Biochemist: The target is a bacterial dTDP-4-dehydrorhamnose 3,5-epimerase. Where does our 66-residue minibinder sit on it?

Target sequence: MSQAPEIQETEIPGVLEIYTPAFSDERGFFSETYNQTAWEQSGFSQSFLQDNLSMSCKGALRGMHYQLNPYGMGKLIRVLTGAVYDVAVDLRKGSPTFGQWMARTLDDATPMWLWIPAGFAHGFLALQDQTRVYYKCTQRYNRESERAIRYNDPDLDILWPAAAAVISKKDSQAPLFKDAEYNFSFSR

Starting binder: LERLLSPKPLAVFLAYYIDVRQGESFDDLLEANKHGPEIRAQFEKAGIATQEQFIKAAEEVRKERQ

Backbone model:
Amino acid sequence: MSQAPEIQETEIPGVLEIYTPAFSDERGFFSETYNQTAWEQSGFSQSFLQDNLSMSCKGALRGMHYQLNPYGMGKLIRVLTGAVYDVAVDLRKGSPTFGQWMARTLDDATPMWLWIPAGFAHGFLALQDQTRVYYKCTQRYNRESERAIRYNDPDLDILWPAAAAVISKKDSQAPLFKDAEYNFSFSR
Amino acid sequence: LERLLSPKPLAVFLAYYIDVRQGESFDDLLEANKHGPEIRAQFEKAGIATQEQFIKAAEEVRKERQ
Repeated sequence: MSQAPEIQETEIPGVLEIYTPAFSDERGFFSETYNQTAWEQSGFSQSFLQDNLSMSCKGALRGMHYQLNPYGMGKLIRVLTGAVYDVAVDLRKGSPTFGQWMARTLDDATPMWLWIPAGFAHGFLALQDQTRVYYKCTQRYNRESERAIRYNDPDLDILWPAAAAVISKKDSQAPLFKDAEYNFSFSR
Repeated sequence: LERLLSPKPLAVFLAYYIDVRQGESFDDLLEANKHGPEIRAQFEKAGIATQEQFIKAAEEVRKERQ
């Protein structure tokens, strides 16, 4: 019998916390972290086209990234080792939470994925050295559609728990929210 | 505790616990953040004013999450 994930809604429509149990003994633990059939039966149905793994040092900040339609990218995100302060910004015009951000601290001790649909900008601050973030994407990388919004944009005013010690030049120079290009619409 | 903190302060709370477990000062972390007074106010409403209270509350939250 497959193990059903526990799917919880967040304060932002469409963003989900998805808990997967782990079973422990003296050797360590085992967890079924993804099972398409069990997840579909629990109401989660997505096709994943590309998986990514990153490793970051403490204080590294990556974001805020998205891809324009029709290459919109949903992300199912999990921390394999270490911890992140993970942030999503709602870019769906007409959403009740348009232009709002949310955050979750994700770590290797919490048996949880964060599901961020297409239509969001995504970024994170690594909270420990050798932090490994694994994520499944509903779309492949597309250079022509990739965009970014500045992580410290004054209108978004994202509450980062610490200053970024390392950030790419590209990310630090990303456009402000008021100047950013996005083409998402909220359904319904 | 999760019921007492809204999601944004809770995410910061859990991020700070990582540093506090490694010996950082709860007060120093708040002082280093320009939003520290706002964050501290939210923690104090939840009964968290001291490092000891912070650690106890954080361990309870992590136990509830397994």

Structural biologist: It lies across several strands and neighbouring loops. Its first helix covers target Y85, W101, A103, L127, L159 and P161, a largely nonpolar surface, with the target's charged K58, D107 and D157 nearby. All structures and outcomes here are computed, not measured.

Biochemist: How does a variant with A15H, D19Q and R62Y fare?

Structural biologist: It scores far below the start. In the binder's first helix, A15 rests against target L127 and P161, and D19 pairs with target K58; in the fourth, R62 pairs with target D107. The variant cannot be placed reliably. Crowding by histidine and loss of the salt bridges are both plausible causes.

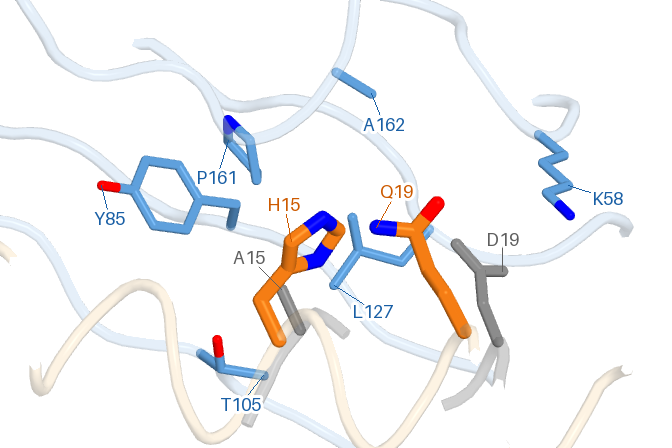
A15H and D19Q near target K58, L127 and P161, with old side chains gray, new ones orange and target residues blue. Throughout, dashed lines are the polar contacts of just the one model drawn; only those that persist from model to model count as bonds in the text.

Biochemist: What about P7D, I39L and R65T?

Structural biologist: This also lands far below the start, with no dependable pose. Originally, binder P7 touches target E11, third-helix I39 meets target L159, and R65 only grazes the surface. Aspartate beside a glutamate may be repelled, though the substitutions cannot be separated.

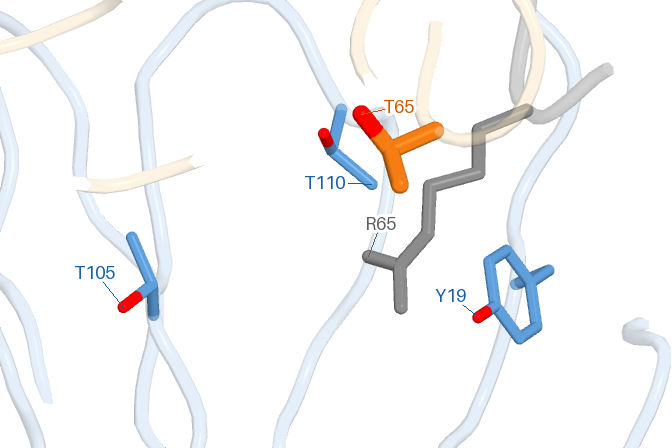
R65T overlaid on the earlier pose, near target Y19, T105 and T110.

Biochemist: And A11E with R65V?

Structural biologist: The pair scores far below the start. Binder A11 nestles against target Y85, A103 and R104, its backbone hydrogen-bonded to target T105. Glutamate adds a salt bridge to R104 and a hydrogen bond to the T105 backbone, but loses Y85. Position 65 stays peripheral, so I suspect the cost of putting a charge in a snug site.

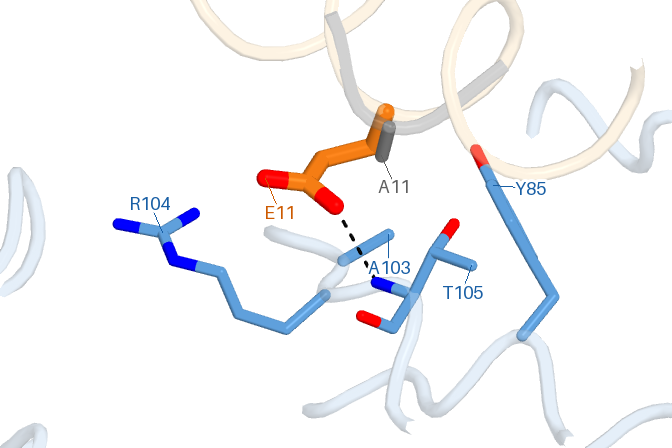
A11E among target Y85, A103, R104 and T105.

Biochemist: What does Q42D do?

Structural biologist: It scores above the start and is carried forward. Neither side chain at this third-helix position holds a steady target contact. Binder H35 gains a hydrogen bond to target D157, so the benefit may be indirect.

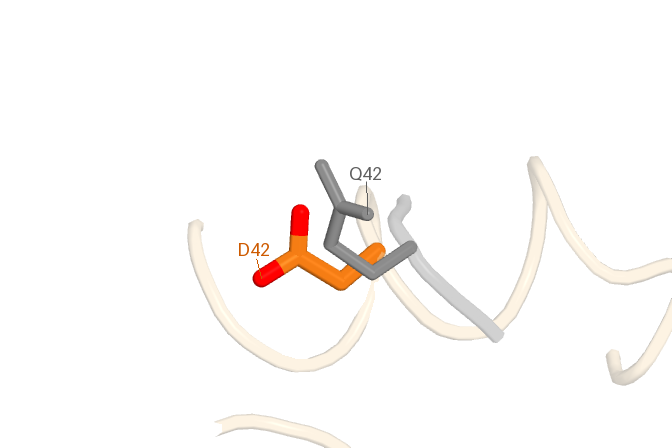
Q42D, with no target residue close enough to draw.

Biochemist: Suppose we add P7Y and Y16F.

Structural biologist: That falls below the best design so far. Binder Y7 keeps target E11 and reaches R104, while binder I18 and Q22 gain contacts with target A83 and L127. F16 still lies against target P161, but lacks the hydroxyl that bonds to its backbone. That loss may outweigh the gains.

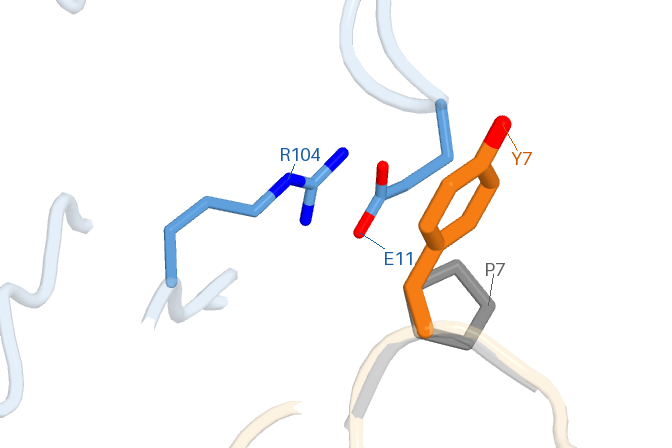
P7Y beside target E11 and R104.

Biochemist: How about Q66R, at the binder's C terminus?

Structural biologist: It scores below the best design so far. Glutamine brushes target A109, and arginine makes no lasting contact. So small a difference hardly explains the result.

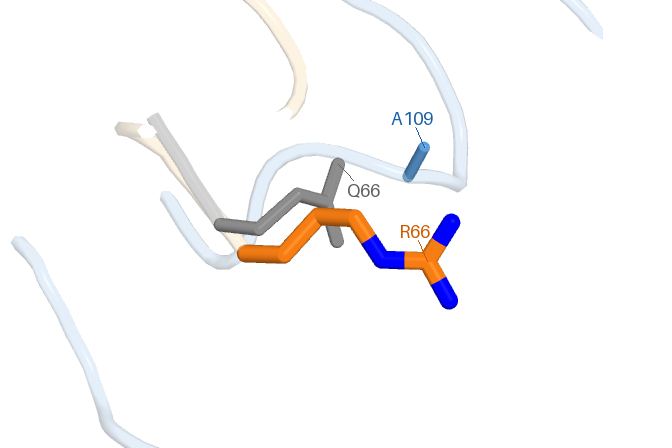
Q66R near target A109.

Biochemist: What happens with P7R, I18L and E38T?

Structural biologist: The variant drops far below the best design so far, and its placement is uncertain. Beforehand, binder P7 meets target E11, I18 fits against target L127 and Q128, and E38 skims target L159. Leucine branches differently from isoleucine and might fit less well, but its effect is not isolated.

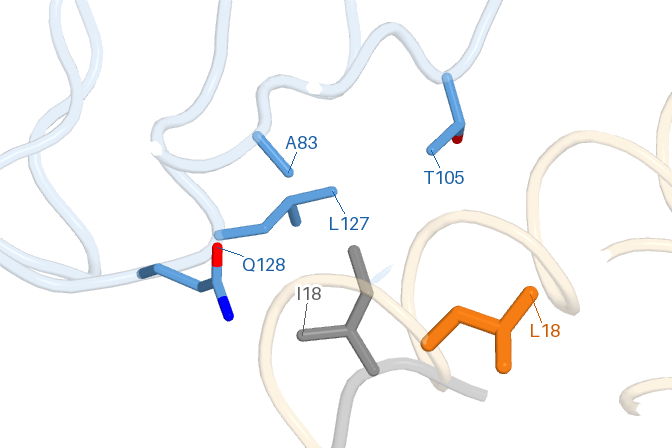
I18L overlaid on the earlier pose, near target A83, L127 and Q128.

Biochemist: And I18Q, N33M and I39M?

Structural biologist: They score far below the best design so far, without a convincing pose. Glutamine makes binder position 18 polar, and methionine cannot replace the amide of loop residue N33, which hydrogen-bonds to the backbone of target W160 and P161. I39M also reshapes a side chain touching target L159. Any of these could matter.

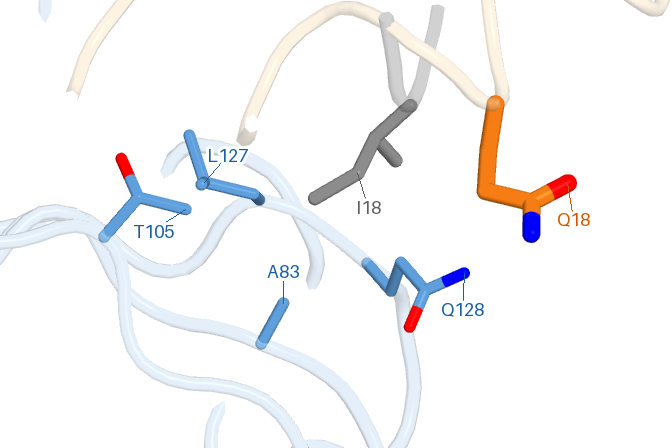
I18Q overlaid on the earlier pose, beside target A83, L127 and Q128.

Biochemist: What if I18L comes with K8T?

Structural biologist: The result is far below the best design so far, with no reliable placement. Binder K8, in the first helix, lies against target W101, which threonine may be too short to reach. Both variants containing I18L fare badly, making leucine suspect without proving it responsible.

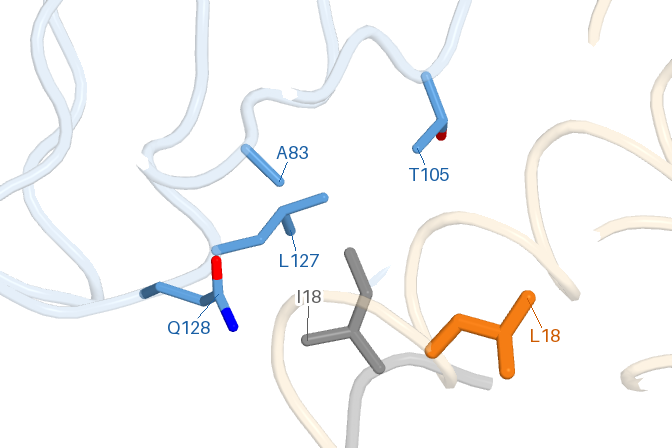
I18L set on the earlier pose, with target A83, T105, L127 and Q128.

Biochemist: How do Y16Q, R21L and R62Y compare?

Structural biologist: They come out far below the best design so far, and the new contacts are uncertain. Before the change, binder R21 has no steady partner and R62 only grazes target D107 and A109. Losing the aromatic ring against target P161 therefore seems a likely contributor.

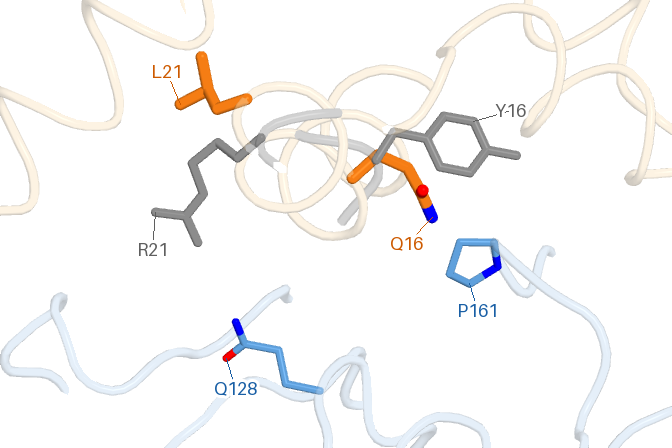
Y16Q and R21L overlaid on the earlier pose, near target Q128 and P161.

Biochemist: And R62H alone?

Structural biologist: It scores about level with the best design so far and is not kept. Histidine gives up the light touch on target D107 and A109, suggesting that this contact contributes little.

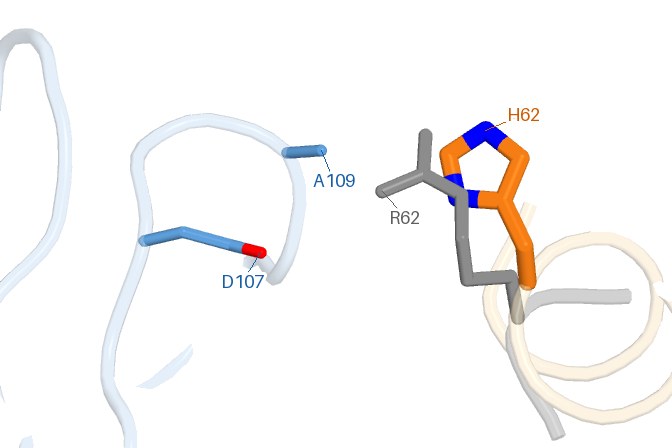
R62H near target D107 and A109.

Biochemist: What comes of V12S with H35V?

Structural biologist: That variant scores far below the best design so far and has no trustworthy pose. Binder V12 sits against target Y85, while the binder's loop residue H35 bonds to target D157 and leans on L159. Serine offers less nonpolar surface and valine's side chain cannot hydrogen-bond, so both may hurt.

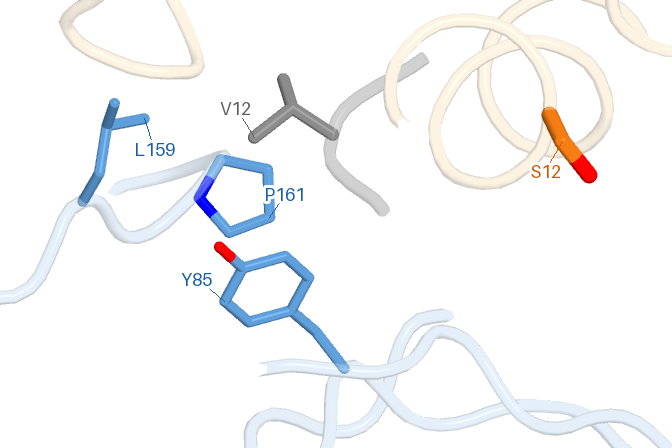
V12S overlaid on the earlier pose, among target Y85, L159 and P161.

Biochemist: What about P9M and Y16W?

Structural biologist: Together they score above the best design so far, and both are kept. Tryptophan, whose ring NH is a donor, preserves the hydrogen bond to the backbone of target P161. M9 brushes target L159 where proline has no steady contact, and binder Q22 gains a hydrogen bond to target K58. Removing proline might also steady the first helix, so either substitution could deserve credit.

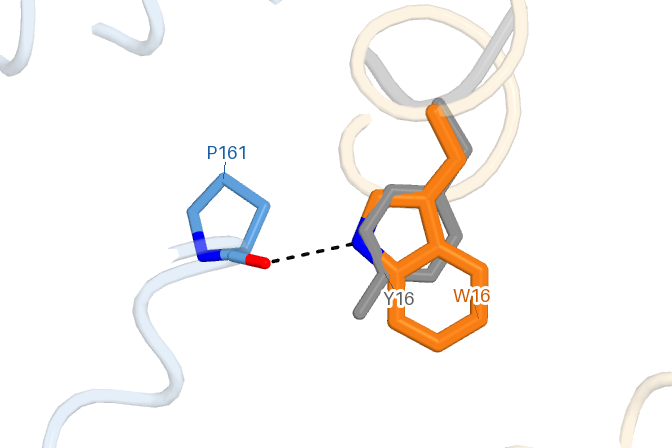
Y16W beside target P161.

Biochemist: How do K34R, H35S and E38W do?

Structural biologist: They fall far below the best design so far, leaving the pose unresolved. Binder K34 and H35 both engage target D157, and H35 also touches target L159; E38 has no steady partner. Disturbing this loop may be costly, as the H35V variant also suggests, though the bulky tryptophan could contribute.

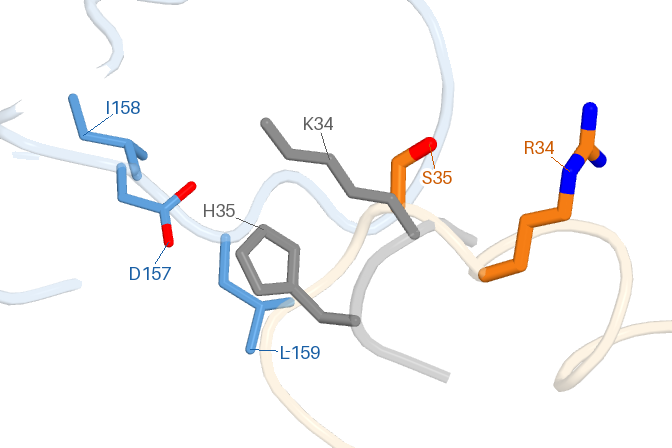
H35S and K34R overlaid on the earlier pose, near target D157, I158 and L159.

Biochemist: And F13M, D19A and Q53D?

Structural biologist: This variant scores above the best design so far and replaces it. Binder positions 13 and 53 have no steady target contact before or after. Alanine loses the salt bridge to target K58, but binder E24 takes it over, and W16 now presses against target P161. D19 thus appears dispensable here, though no single substitution can be credited.

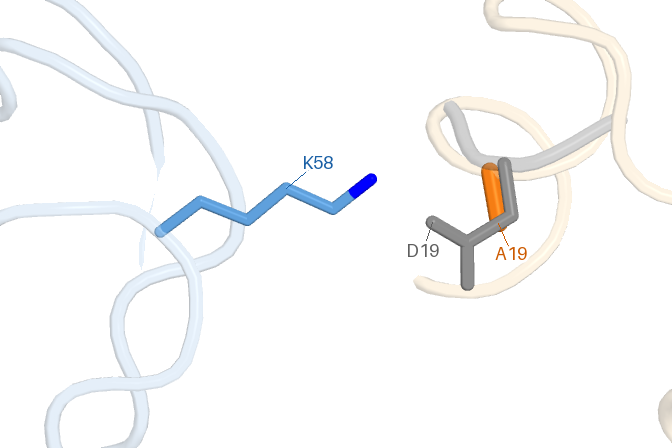
D19A near target K58.

Biochemist: Which design is best overall?

Structural biologist: The one carrying P9M, F13M, Y16W, D19A, Q42D and Q53D. It scores far above the start, with a confidently predicted interface.

Final binder: LERLLSPKMLAVMLAWYIAVRQGESFDDLLEANKHGPEIRADFEKAGIATQEDFIKAAEEVRKERQ

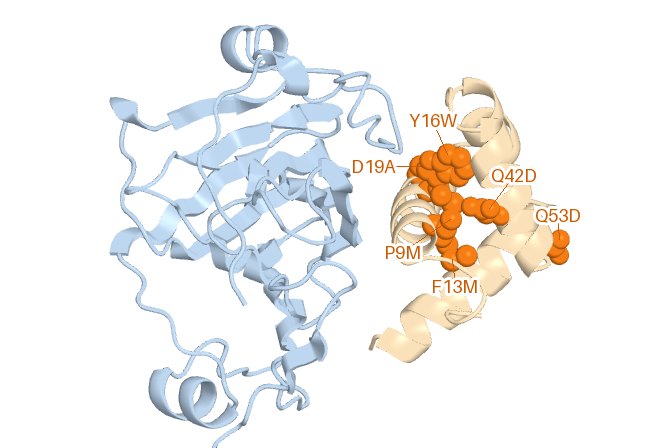
The final complex, with the target pale blue, the binder pale orange and side chains that differ from the start as orange spheres.

Biochemist: So what does this target want from a binder?

Structural biologist: The predictions favor a close-fitting first helix: alanines at 11 and 15, nonpolar V12, L14 and I18, K8 against target W101, and an aromatic hydrogen-bond donor at 16 for target P161. They also favor keeping the binder's polar N33, K34 and H35 along the target loop from D157 to W160, with binder I39 against target L159. Target K58 keeps an acidic partner, from binder position 19 or 24.

They disfavor variants that put bulk or charge at 11 or 15, make 12 or 18 polar, remove the ring or donor at 16, or replace H35. Those substitutions all come with others, so each preference remains an inference.